# Antibody Fv mutations at the interface with an alkaline-shock protein

The target was the alkaline-shock protein from unclassified Candidatus Epulonipiscium.

Target sequence: MQRIANEQGDIEINEDVIASICGICAGECYGIVGMASRNVKDGIVKLLLRDNVTKGIAVKPNGDHIDIDFHIIVEYGTKISAVTDNLMHTIRYKLKEMLDLKVGTIKIFVEGVRVSY

Starting Fv, numbered sequentially along each chain: VH: DVQLQESGPSLVKPSQTLSLTCSVTGDSVTNDYWSWIRKFPGNRLEYMGYVNDDGNTYYNPSLKSRISITRDTSKNQYYLDLNSVTTEDTATYYCANVFDFYWGQGTLVTVSA VL: DIVLTQSPATLSVTPGNSVSLSCRASQSRRSAYHWYQQKSHESPRLLIKYRFARESGIPSRFRGRGRGTRFRLSINSVETEDFGMYFCQQQSLHIVTFGGGTKLEIK

All structures and binding outcomes described here were predicted by computation, and none was measured in an assay.

## Light-chain loops and heavy CDR-H3

The first variant carried light Ser31Gly + Tyr50Gly. Light Ser31 in CDR-L1 had grazed target Glu28 and Tyr30, while light Tyr50 in CDR-L2 had rested against the helical target residues Asp85, Asn86 and His89. After these mutations, the binder showed a large predicted loss in affinity, and the starting design was retained. The variant could not be placed reliably on the target. Removing the aromatic ring probably cost packing, and either glycine may have loosened its loop.

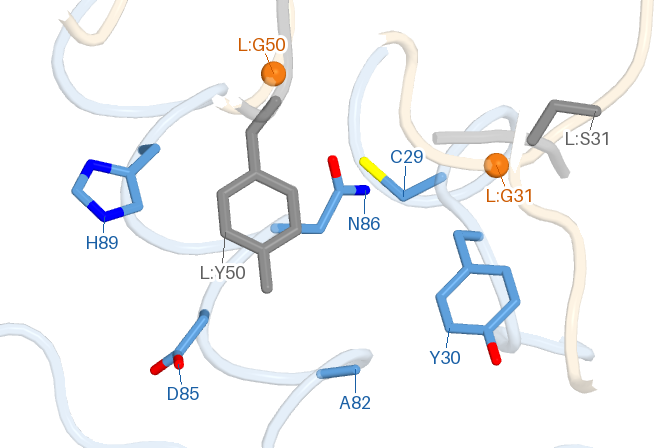
Light Ser31Gly + Tyr50Gly is laid onto the earlier design's pose near target Tyr30, Asp85, Asn86 and His89, with old side chains gray, new ones orange and target residues blue. Here and below, any dashes link polar atoms that lie close in one sampled model; the text follows the consensus of the predictions, so the two can differ.

Light Leu93Arg replaced a CDR-L3 leucine that had leaned on target Tyr117. The mutation was predicted to help binding and was carried forward. The arginine lay against target Glu75 and Thr78, formed a salt bridge with that glutamate and hydrogen-bonded to the backbone of target Tyr76. Light Arg30 lost its own salt bridge to target Glu75, so the gain may have come as much from reach and hydrogen bonding as from charge.

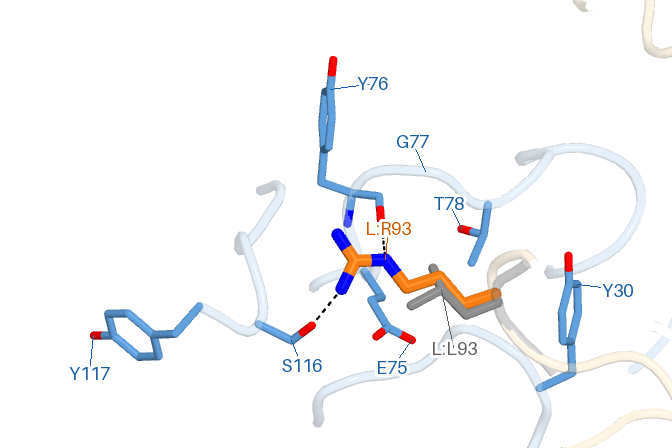
Light Leu93Arg is shown with target Glu75, Tyr76, Thr78 and Tyr117.

Heavy Phe99Gly + light Tyr50Phe removed a CDR-H3 ring that had contacted target Lys79 and took the hydroxyl from the tyrosine facing target Asp85, Asn86 and His89. The pair was expected to lower affinity sharply and was discarded. No dependable model of the complex emerged. A cavity or added flexibility in CDR-H3 was a plausible cause, although the missing hydroxyl could also have mattered.

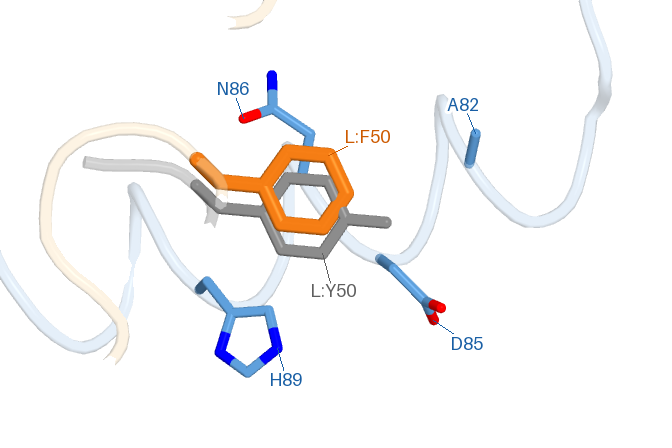
Light Tyr50Phe is shown with target Ala82, Asp85, Asn86 and His89.

Heavy Phe99Tyr + light Ala32Leu altered the same ring beside target Lys79, along with a CDR-L1 alanine that had touched target Tyr30. The binder showed a computed gain in affinity over the best design so far, and both mutations were kept. Each position held its earlier partner, while heavy Tyr99 also reached target Ala82 and light Leu32 reached target Asn86. Fuller packing apparently outweighed the loss of light Gln91's contact with target Tyr30 and of light Arg93's hydrogen bond to the target backbone.

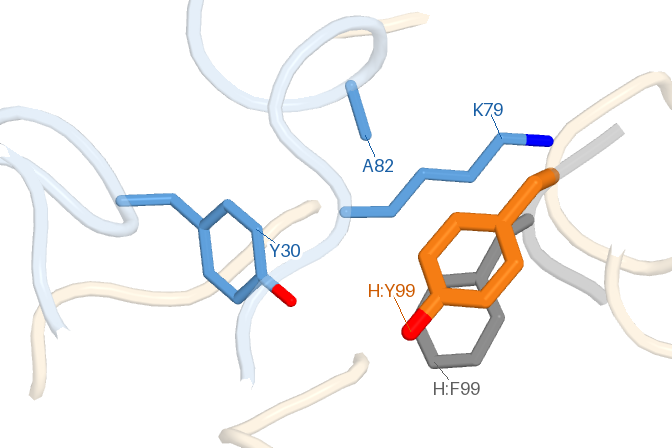
Heavy Phe99Tyr is shown with target Tyr30, Lys79 and Ala82.

## CDR-L3 and CDR-L2

Light Ser92Thr added a methyl group to a CDR-L3 residue that had no lasting contact with the target. It was modelled as neutral for binding and was not adopted. The threonine found no steady partner either, which probably explained the similar result.

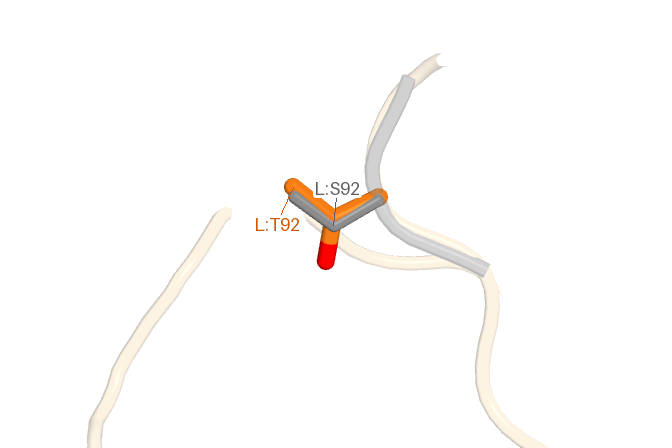
Light Ser92Thr is shown with no target residue near enough to draw.

The next variant combined light Phe52Tyr + Ser92Thr + Ile95Gln. Light Phe52 in CDR-L2 had lain against target Thr90 and Tyr93, whereas neither CDR-L3 residue had engaged the target. The combination was expected to raise affinity and became the best design so far. Light Tyr52 kept the same partners, light Thr92 brushed target Tyr30, light Gln95 stayed out of contact, and heavy Tyr33 ceased to pack against target Lys79. These contacts did not explain the gain. The threonine had been neutral alone, which suggested a role for the other mutations or for the combination.

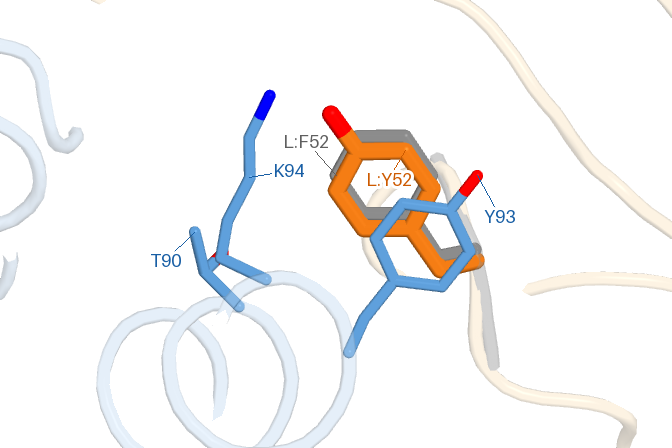
Light Phe52Tyr is shown with target Thr90, Tyr93 and Lys94.

## CDR-H3 and the light-chain contacts

Heavy Tyr99Asp + light Arg93Leu changed both CDR3 loops. In the best design so far, heavy Tyr99 hydrogen-bonded to target Tyr30 and contacted target Lys79 and Ala82. Light Arg93 again hydrogen-bonded to the backbone of target Tyr76 and lay along target Gly77 and Thr78. After the mutations, the binder showed a predicted loss in affinity, and neither was kept. The aspartate retained only target Lys79, and the leucine preserved the packing without the hydrogen bond. Lost polar contacts and reduced bulk were likely causes, and the new negative charge formed no salt bridge with the lysine.

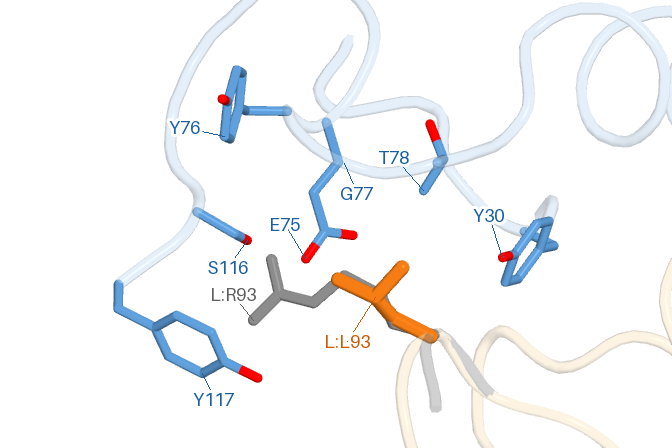
Light Arg93Leu is shown with target Glu75, Tyr76, Gly77 and Thr78.

Heavy Tyr99Phe + light Leu32Ala + light Tyr52Phe restored three starting residues. On the target, the heavy tyrosine had engaged Tyr30, Lys79 and Ala82, the light leucine Tyr30 and Asn86, and the light tyrosine Thr90 and Tyr93. The reversions were predicted to hinder binding greatly and were rejected. Packing against target Ala82, Asn86 and Thr90 disappeared at these positions, as did the hydrogen bond to target Tyr30. Elsewhere, light Arg93 gained contact with target Glu75 and light Arg30 left target Glu28. The larger side chains thus seemed valuable as a group, though their separate shares remained unknown.

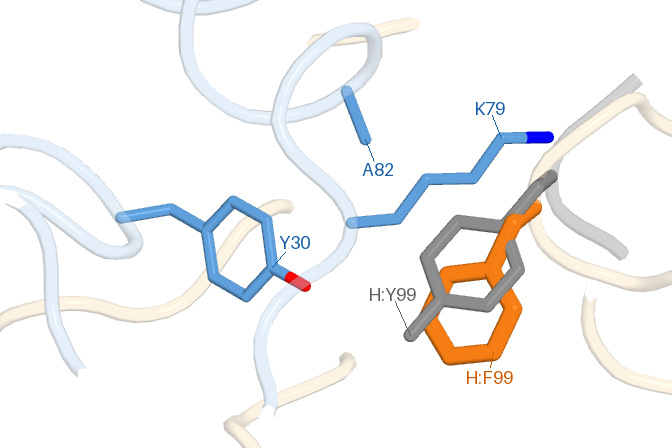
Heavy Tyr99Phe is shown with target Tyr30, Lys79 and Ala82.

Heavy Val98Leu enlarged a CDR-H3 residue that had made no consistent target contact. It was expected to leave affinity essentially intact, and the valine stayed. The leucine likewise failed to engage the target, so its extra carbon presumably added nothing to the interface.

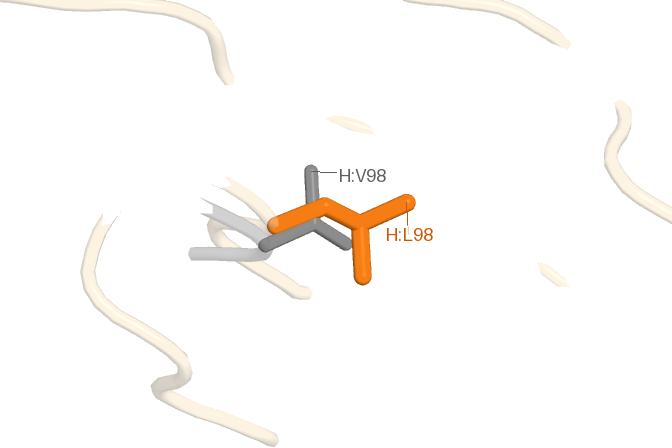
Heavy Val98Leu is shown without target residues, none being close enough.

Heavy Asp100Asn + light Tyr52Asp replaced a CDR-H3 aspartate that had formed a salt bridge with target Lys79, and the ring that had covered target Thr90 and Tyr93. The binder showed a large computed drop in affinity, and the variant was set aside. The neutral asparagine only skimmed the lysine, while light Asp52 retained target Tyr93 alone. Either the broken ion pair or the exchange of a broad ring for a short, charged side chain could have been responsible, and both may have contributed.

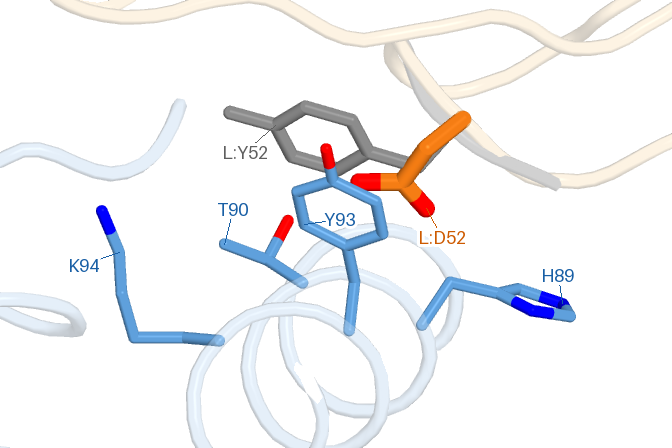
Light Tyr52Asp is shown with target His89, Thr90, Tyr93 and Lys94.

Heavy Tyr33Ser + light Leu32Val shortened a CDR-H1 residue that had lightly touched target Gly77, and the leucine set against target Tyr30 and Asn86. The pair was predicted to hinder binding severely and was not kept. The serine had no stable contact, the valine held the leucine's partners, and light Tyr50 gained target Ala82. Heavy Tyr99, however, lost its hydrogen bond to target Tyr30. The smaller residues may have let the interface shift, but the contacts only partly accounted for so large a loss.

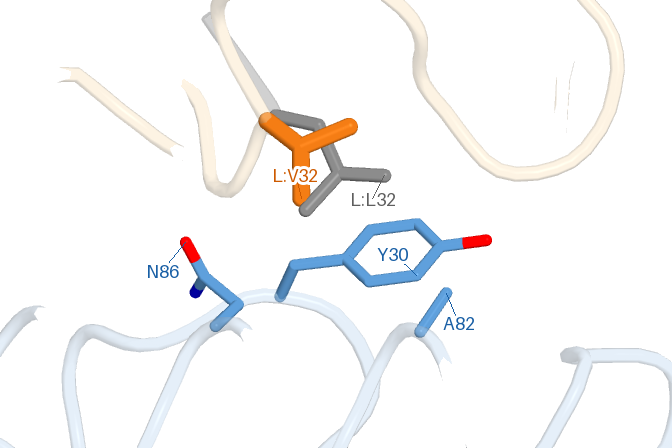
Light Leu32Val is shown with target Tyr30, Ala82 and Asn86.

Heavy Tyr99Trp + light Tyr50Lys + light Arg93His altered the residues facing, respectively, target Tyr30, Lys79 and Ala82; target Asp85, Asn86 and His89; and target Tyr76 to Thr78. Together they were expected to lower affinity greatly, and the best design so far stood. The bound arrangement was too uncertain to assign contacts. Tryptophan may have been too bulky, lysine lacked a flat packing surface, and histidine had less reach than arginine, but no single cause could be identified.

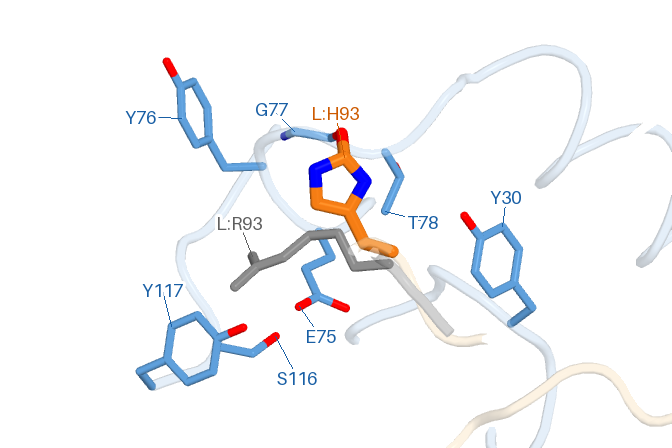
Light Arg93His is shown with target Glu75, Tyr76, Gly77 and Thr78.

## The periphery, CDR-L2 and CDR-L1

Heavy Asn56Ile placed a hydrophobic side chain at a CDR-H2 position with no persistent target contact. The binder showed approximate parity in predicted affinity with the best design so far, which was retained. The isoleucine apparently had no target surface within reach to bury itself against.

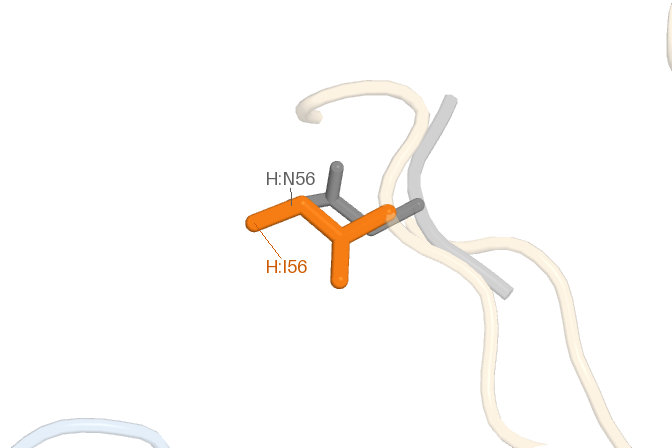
Heavy Asn56Ile is shown with no target residue in drawing range.

Light Tyr50Thr exchanged the ring lying on target Asp85, Asn86 and His89 for a small polar side chain. The mutation was computed to hinder binding and was dropped. The threonine still contacted target Asn86 and His89 and even hydrogen-bonded to the histidine, but it no longer reached target Asp85. Because this mutation stood alone, it suggested that broad coverage of the helix was worth more than the new hydrogen bond.

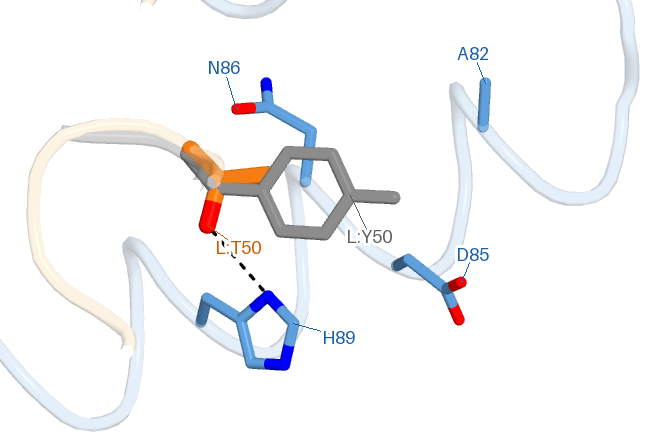
Light Tyr50Thr is shown with target Ala82, Asp85, Asn86 and His89.

Light His94Arg changed a CDR-L3 residue that had hydrogen-bonded to target Tyr117 in the starting design but by now had no regular partner. It was expected to leave affinity about the same and was not carried forward. The arginine also stayed unengaged, and a contact gained between light Arg93 and target Glu75 brought no evident benefit.

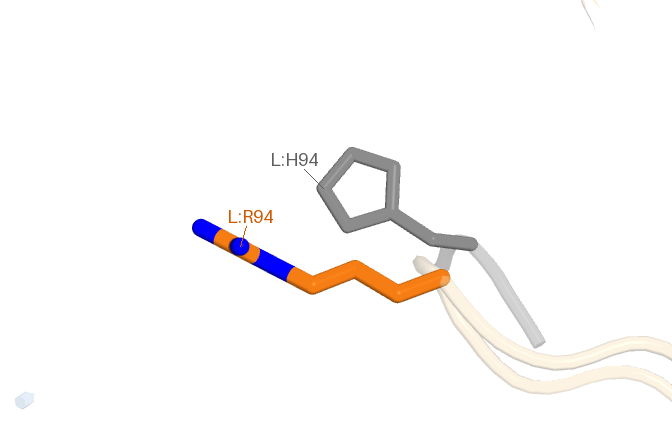
Light His94Arg is shown with no target residue close enough to include.

Heavy Thr30Ser + Val98Leu made conservative changes in CDR-H1 and CDR-H3, at positions that had lacked steady target contacts. The binder showed near parity in modelled affinity with the best design so far, and neither mutation was adopted. Both new residues remained outside the contact surface, the likely reason for their neutrality.

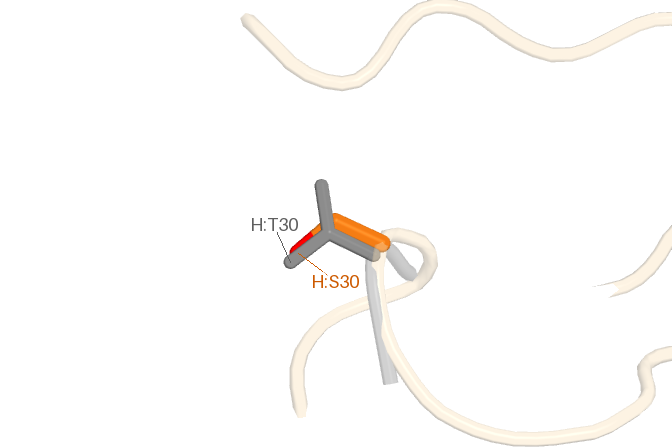
Heavy Thr30Ser is shown with no target residue nearby to draw.

Light Arg30His + Tyr50His put histidines into CDR-L1 and CDR-L2. The arginine had hydrogen-bonded to the backbone of target Gly27 and Ile32 and rested on target Glu28 and Cys29, while the tyrosine had covered target Asp85, Asn86 and His89. The pair was predicted to hinder binding and was rejected. Light His30 made only glancing contacts along target Glu28 to Ile32, whereas light His50 kept the tyrosine's partners. The lost backbone hydrogen bonds offered the simplest explanation, although the smaller ring at light position 50 may also have contributed.

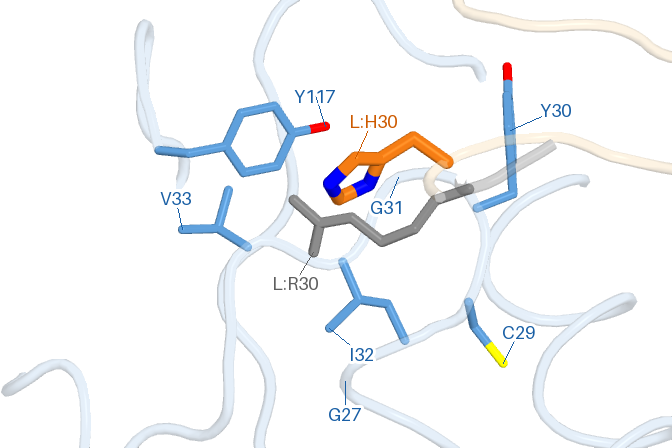
Light Arg30His is shown with target Gly27, Cys29, Tyr30 and Ile32.

## The interface as a whole

The best design overall carried heavy Phe99Tyr and light Ala32Leu + Phe52Tyr + Ser92Thr + Leu93Arg + Ile95Gln. It was predicted to bind far better than the starting Fv, and its interface was modelled with confidence.

Final sequence: VH: DVQLQESGPSLVKPSQTLSLTCSVTGDSVTNDYWSWIRKFPGNRLEYMGYVNDDGNTYYNPSLKSRISITRDTSKNQYYLDLNSVTTEDTATYYCANVYDFYWGQGTLVTVSA VL: DIVLTQSPATLSVTPGNSVSLSCRASQSRRSLYHWYQQKSHESPRLLIKYRYARESGIPSRFRGRGRGTRFRLSINSVETEDFGMYFCQQQTRHQVTFGGGTKLEIK

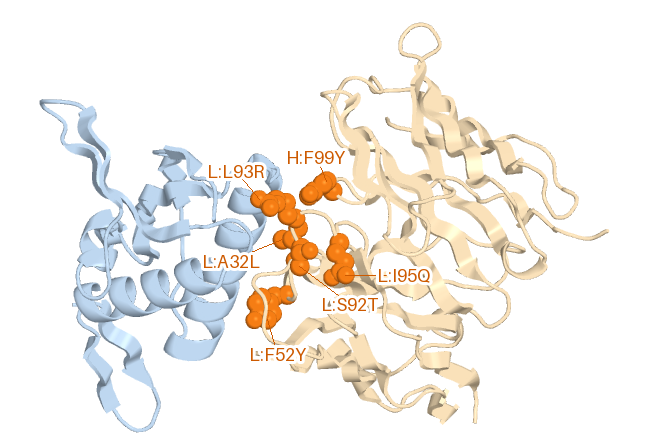
The whole final complex is shown with the target pale blue, the binder pale orange and side chains that differ from the start as orange spheres.

The predictions favored a binder that covered the target helix with broad side chains: light Tyr50 over target Asp85, Asn86 and His89, light Tyr52 over target Thr90 and Tyr93, and light Leu32 spanning target Asn86 and the loop residue Tyr30. Light Ala53 added a small contact with target His89. Around target Lys79, the preferred design combined salt bridges from heavy Asp32 and Asp100 with the ring of heavy Tyr99, which also reached target Ala82 and hydrogen-bonded to target Tyr30. Exposed target backbone appeared to suit long hydrogen-bond donors, with light Arg30 at target Gly27 and Ile32 and light Arg93 at target Tyr76.

The predictions disfavored shrinking these aromatic and aliphatic side chains, replacing the arginines with shorter residues, or neutralizing heavy Asp100. Only the preferences at light positions 50 and 93 rested on single mutations, and the rest were inferred from combinations. Variants confined to positions without steady target contact left predicted affinity about where it was.